How does a small protein hold on to a surface where greasy side chains lie among charged and polar ones? Covering the greasy parts is favorable, but any polar group buried with them loses its water and needs a new partner. That is the problem posed by this site on the protein-export protein SecB from Holospora. All structures and binding outcomes here are computational estimates, and none has been measured.

Target sequence: MQQNFQDPLFSGKTSSSFDGEEAVESGDSVDLDLVFQHIVDCSVECPSPFVLSEQDGKEPETQVSVDVAAEGEGEHFQVVIGIRVEMVKDQKPACIIELKYAGYFLIKNASKDMYPFLLYVNCPNILWPSVRNWIRVVTLECGLPGLQLGSIDFTDILRKKIKDSQQSEA

Starting binder, a 71-residue minibinder: QKYKPFGQLTPIKIKVGSYNVYGNIDLQTGEYEAKMILDKDTGEDIDPKDPKAKPIVEYAEKRAKEWLANQ

The predicted pose of the binder on its target:
Amino acid sequence: MQQNFQDPLFSGKTSSSFDGEEAVESGDSVDLDLVFQHIVDCSVECPSPFVLSEQDGKEPETQVSVDVAAEGEGEHFQVVIGIRVEMVKDQKPACIIELKYAGYFLIKNASKDMYPFLLYVNCPNILWPSVRNWIRVVTLECGLPGLQLGSIDFTDILRKKIKDSQQSEA
Amino acid sequence: QKYKPFGQLTPIKIKVGSYNVYGNIDLQTGEYEAKMILDKDTGEDIDPKDPKAKPIVEYAEKRAKEWLANQ
């Protein structure tokens, strides 16, 4: 029983009866506040940074993986970004960096269905600039040009978690 | 170039038919971004960047800006 947005709402037929309801949002009552943030764990191994600077015509490769974990109850939540950066050239490892970075959040007045979005999208987006800058500074200290990570779409991470959870329940 | 303090975005949920559109609105500029669209009955996930989502996102943006104007 799925109502396709192409048929009733967007096909040129307008009916207020299937629009459901006007938006009922608590945006002015939803408070999301970062209370504290800190490194949980990190590791840096950079055995051969000079490999990346060699003028040998081969392309270096950077692999980045990111995940998010969240837990809490009531109004208090911990959100942790886990990131691993691995820099390789010609199958020789130059640098491996790992970080777990936590934020503690106070969330008030959110409906229950908003928590996955708040915890796995909004909260990580608040922490991401700190993680991004930490990676840049650490790579500079490893003798590298300083890795500037781009934006991350945390909705992709949330979608994967939802899909994996549904498969586990099956 | 305008400085925007950290944490100015407000999460907002807009209902469009059977879909919930989860997004953020900037309380100072009125800019809205849809981040996720889920069918509340089936759990169907629609990418807000998909052209098929454009009418849903446009409606959600209109409603989010109307909500902001009434704050």

Each candidate carries substitutions in the binder and is compared with the parent sequence, the best design so far.

## Candidate 1

How does predicted affinity change with Y19R, A53S and Y59N? It holds about steady, and the parent sequence stays. The binder's pose shifts, but these positions, on strand 2 and the helix, make no steady target contact before or after.

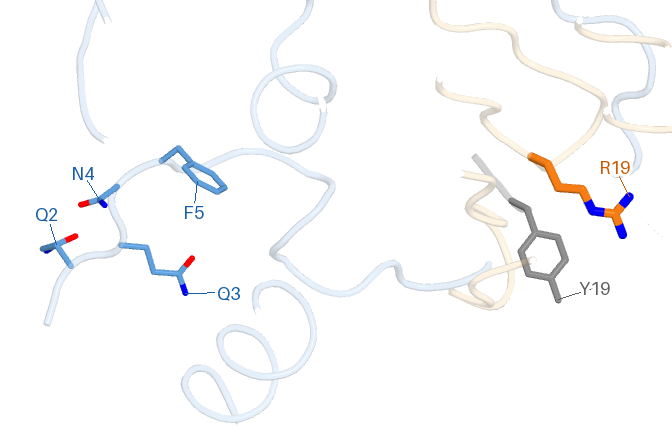
Y19R with target Gln2, Gln3, Asn4 and Phe5, showing the old side chain in gray, the new in orange and the target in blue. Each close-up shows one of several predicted models, with close polar atoms joined by dashes; the text counts only contacts that most of the models share.

## Candidate 2

What do Y22L, P55E and W67Y do to predicted affinity? They leave it essentially unchanged and are not kept. On strand 2, Tyr22 hydrogen-bonds to target Asp113 and packs against Asp113, Met114 and Phe117; leucine retains only Phe117. Helix position 67 trades contact with target Gly27 for packing and a backbone hydrogen bond at Asp28, which may compensate.

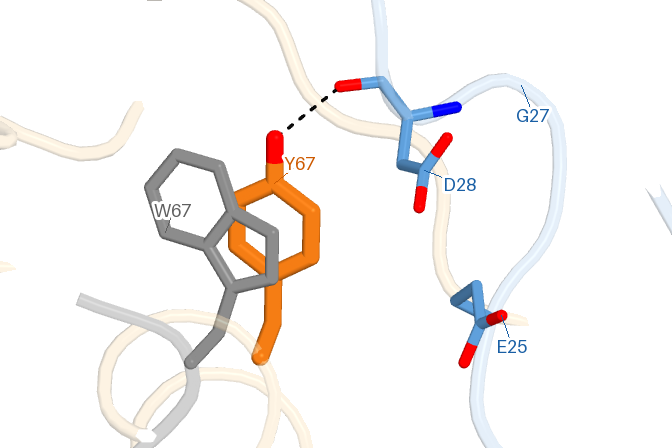
W67Y with target Glu25, Gly27 and Asp28.

## Candidate 3

Do V16A, K35E and P55K damage predicted binding? They don't; it is stable, and the parent sequence remains. Position 35 on strand 3 loses target Thr155 but still touches Phe117, so its positive charge seems dispensable here. In the shifted pose, Ala16 meets target Phe18 and Tyr59 meets target Gly20.

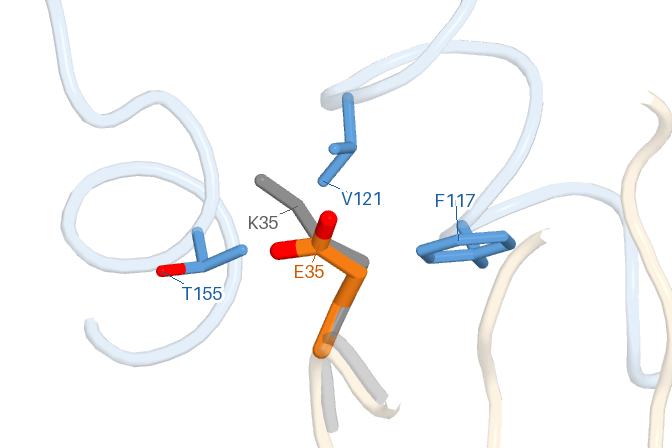
K35E with target Phe117, Val121 and Thr155.

## Candidate 4

Say we introduce Y22F, K35Y and E44W: gain, loss or no real change? A predicted loss, with no reliable pose, so they are dropped. Phe22 lacks the hydroxyl to bond with target Asp113, but so did the tolerated leucine. Crowding by Tyr35 near target Phe117 is another possibility.

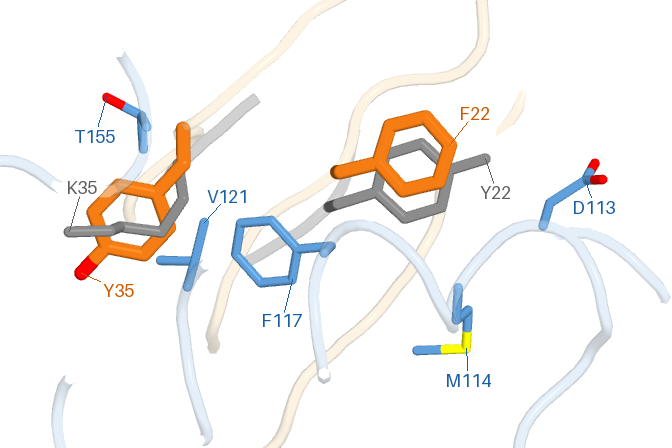
K35Y and Y22F with target Asp113, Met114, Phe117 and Thr155.

## Candidate 5

Do Y3R, I14D and N24M compromise binding? Yes, the prediction worsens, and they are discarded. The model cannot place this binder with confidence. Asp14 puts a charge where strand 1 packed against target Ala23, and Met24 gives up the hydrogen bond from strand 2 to target Asn122. Either could be costly.

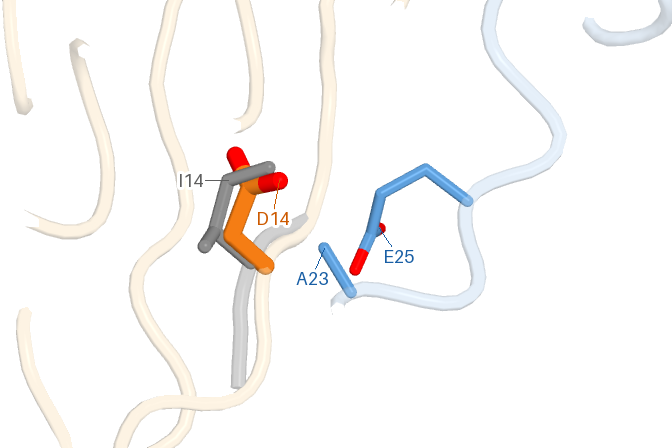
I14D, laid onto the earlier design's pose, with target Ala23 and Glu25.

## Candidate 6

Would swapping in N24S and E44Q improve our binder? No, it is a predicted setback with an uncertain pose, and the parent sequence stands. Glu44 had no steady contact, so suspicion falls on Ser24, which may be too short to reach target Asn122.

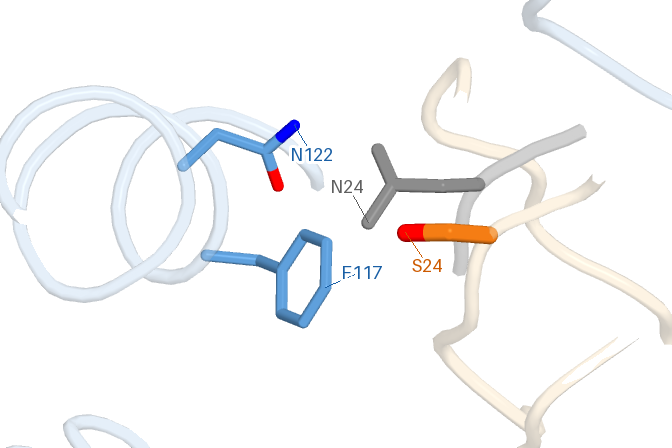
N24S with target Phe117 and Asn122.

## Candidate 7

What change in predicted affinity follows I14V and D39N? It rises, and this becomes the parent sequence. Val14 only grazes target Ala23 and Val24, while Asn39 makes no steady contact. As the pose shifts, binder Lys15 settles against target Ala23 and Trp67 hydrogen-bonds to target Asp28. A smaller, still nonpolar residue may let strand 1 sit better, though neither substitution is tested alone.

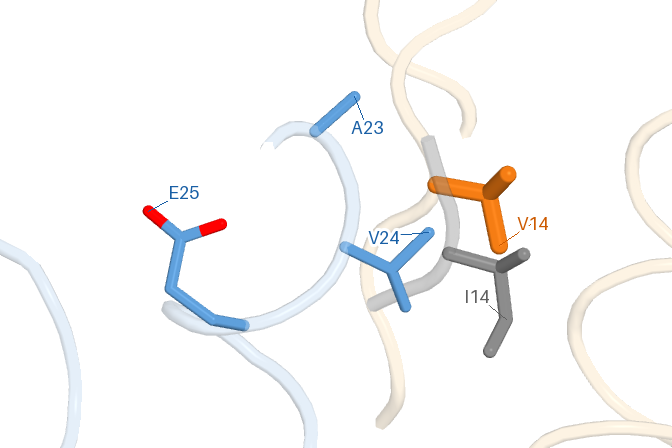
I14V with target Ala23, Val24 and Glu25.

## Candidate 8

What do V16I, N20E and Y22F do to predicted affinity? They lower it sharply, leave no trustworthy pose and are set aside. Glu20 brings a negative charge to a position that brushed target Asp113, while Phe22 removes a hydrogen bond to that same residue. Together they may suit the aspartate poorly.

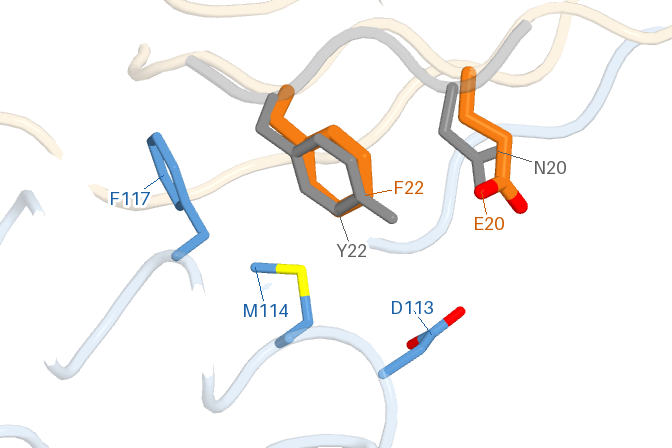
Y22F and N20E with target Asp113, Met114 and Phe117.

## Candidate 9

Do K13D, D45N and D47L damage predicted binding? They do, severely, and none is retained. Binder Lys13 formed a salt bridge with target Asp113 and hydrogen bonds with Ser26 and Ser111; an aspartate would probably repel Asp113. On strand 4, Asn45 also gives up the salt bridge to target Arg159. No dependable pose remains to separate these effects.

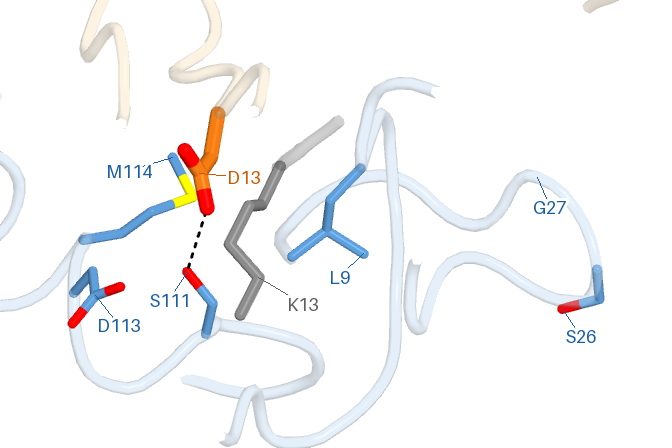
K13D with target Ser26, Ser111, Asp113 and Met114.

## Candidate 10

Suppose we make P11G, G17D and P55A: does binding gain, lose or stay level? It is predicted to lose, so the parent sequence stays. On strand 1, Pro11 rested against target Val30, Leu32 and Leu118. Glycine offers neither that nonpolar ring nor its stiffness, which may explain why no convincing pose emerges.

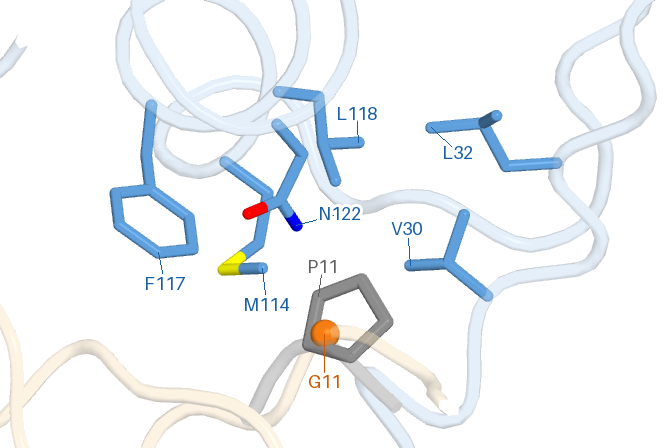
P11G with target Val30, Leu32 and Leu118.

## Candidate 11

Is binding compromised by G17T and G23F? Yes, heavily in the prediction, and both are dropped. Loop residue Gly17 had no steady contact, and Gly23 on strand 2 only skimmed target Phe117. The pose becomes uncertain, perhaps because larger side chains strain the binder's fold or crowd the interface.

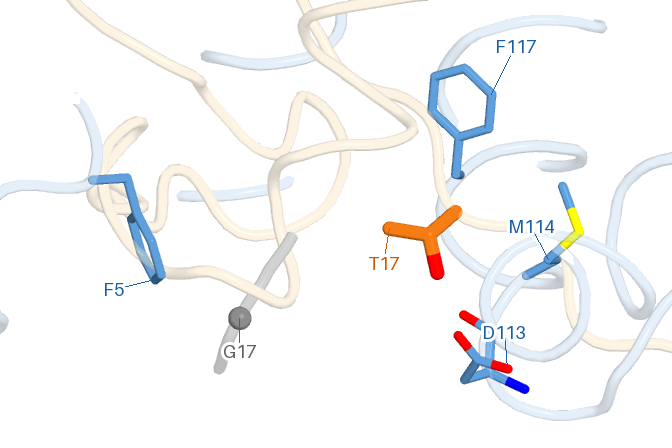
G17T, laid onto the earlier design's pose, with target Phe5, Asp113, Met114 and Phe117.

## Candidate 12

Would adopting N24Y, M36L and D45A improve our binder? Yes, the predicted improvement is large, and this is the new parent sequence. Tyr24 preserves the hydrogen bond to target Asn122 and adds packing against Phe117. Leu36 keeps target Leu158 and exchanges Thr155 for Phe117. Ala45 gives up its salt bridge but lies against target Arg159 and Ile162.

The pose shifts too: binder Pro11 leaves target Val30 and forms a backbone hydrogen bond with Gly27, while binder Lys13 loses target Ser111 and Met114. Fuller burial of Phe117 plausibly helps, but the three substitutions share the credit.

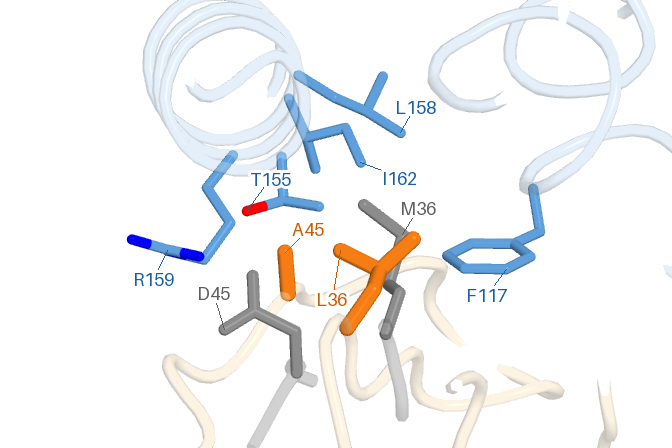
M36L and D45A with target Phe117, Leu158, Arg159 and Ile162.

## Candidate 13

How does predicted affinity respond to P11T, Y22V and K35H? It falls steeply, and the parent sequence is kept. All three original residues packed against target Phe117, and Tyr22 also bonded to the backbone of target Asp113. Disturbing so much of that cluster at once may be why no credible pose is found.

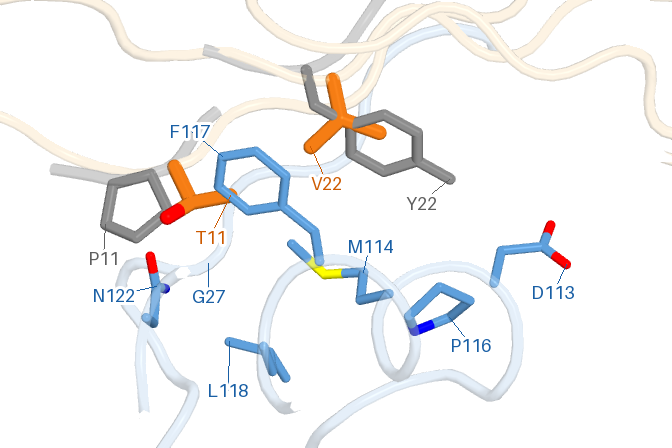
P11T and Y22V with target Gly27, Asp113, Met114 and Phe117.

## Candidate 14

What effect do T42H and D47Y have on predicted affinity? They lower it and are not adopted. Loop position 42 keeps its backbone hydrogen bond to target Gln166. Tyr47 still touches target Arg159 but cannot form Asp47's salt bridge, a loss that seems to outweigh removing a like charge near target Asp156.

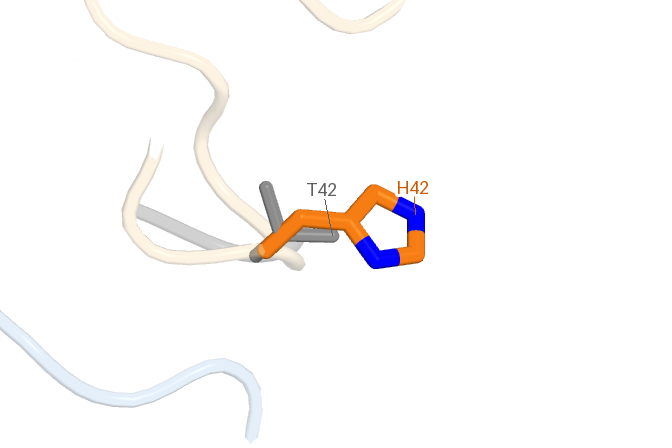
T42H, with no target residue close enough to draw.

## Candidate 15

Do K15E, K35R and L38A harm predicted binding? They do, greatly, so the parent sequence stands. Glu15 keeps the backbone pairing with target Ala23 but loses the salt bridge to Glu21, and Ala38 no longer reaches target Pro116. Arg35 gains a salt bridge to target Asp153, apparently too little to compensate in a shifted pose that also separates binder Pro11 from target Phe117.

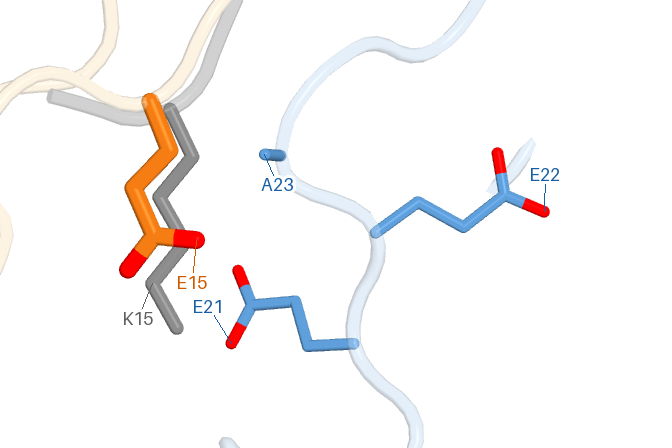
K15E with target Glu21, Glu22 and Ala23.

## Candidate 16

Say we engineer in F6M, Q8D and Q28N: gain, loss or no real change? A predicted gain, making this the parent sequence. All three sit in loops with no steady target contact before or after, so the contacts do not explain the result.

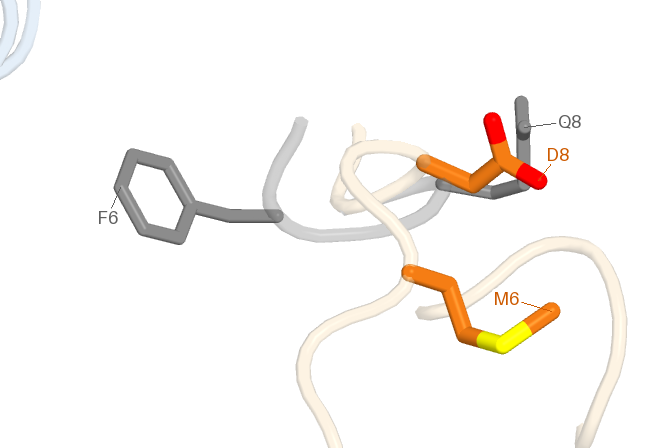
F6M and Q8D, with the old binder laid onto the new pose and no target residue close enough to draw.

## Candidate 17

Do L36D, K40S and A45L compromise binding? Yes, predicted binding is far weaker, and they are not carried forward. Asp36 would put a charge against target Phe117 and Leu158, and Leu45 may be too bulky beside target Arg159 and Ile162. Without a reliable pose, both explanations are tentative.

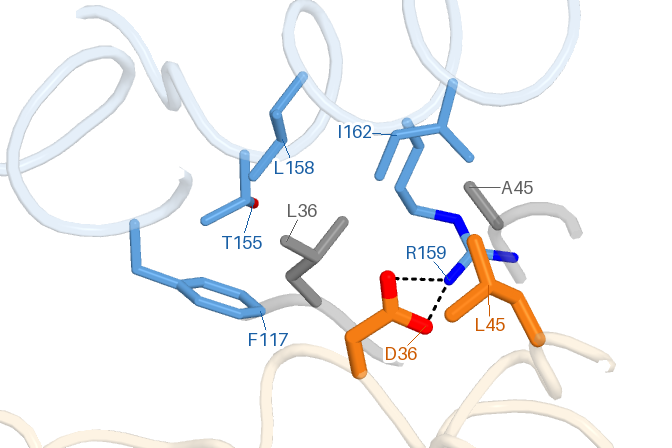
L36D and A45L with target Phe117, Leu158, Arg159 and Ile162.

## The resulting design

The best design overall is candidate 16, which carries F6M, Q8D, I14V, N24Y, Q28N, M36L, D39N and D45A. Its interface is modelled with confidence, and its predicted binding is far better than that of the starting binder.

Final binder: QKYKPMGDLTPIKVKVGSYNVYGYIDLNTGEYEAKLILNKDTGEAIDPKDPKAKPIVEYAEKRAKEWLANQ

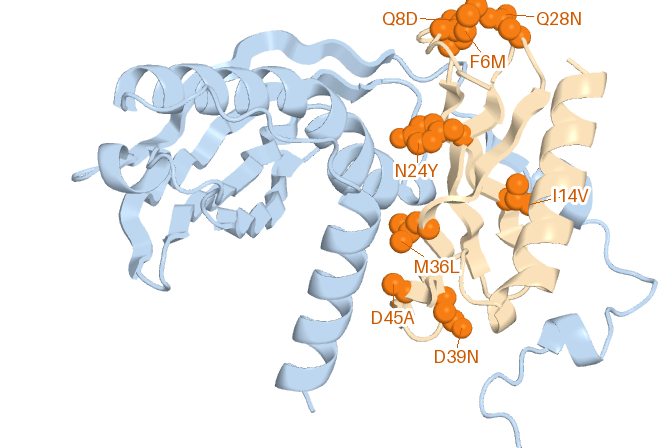
The whole final complex, with the target pale blue, the binder pale orange and side chains that differ from the start as orange spheres.

## What this target wants

The predictions favor a nonpolar and aromatic cluster around target Phe117, formed by binder Pro11, Tyr22, Tyr24, Leu36 and Lys35. The tyrosines suit this mixed surface because they pack while hydrogen-bonding to target Asp113 and Asn122. Nearby, the favored design sets Leu38 against target Pro116 and a small Ala45 against target Arg159 and Ile162.

They also favor backbone pairing of binder positions 11, 13 and 15 with target Gly27, Glu25 and Ala23, with a compact nonpolar residue at binder position 14. Charges should be complementary: binder Lys13 faces target Glu25 and Asp113, and binder Asp47 faces target Arg159.

The predictions argue against acidic residues at binder positions 13, 14, 15, 20 and 36, replacing Pro11 or the glycines at 17 and 23, and losing the hydrogen bond from position 24. Because substitutions always came in groups, each of these preferences is an inference.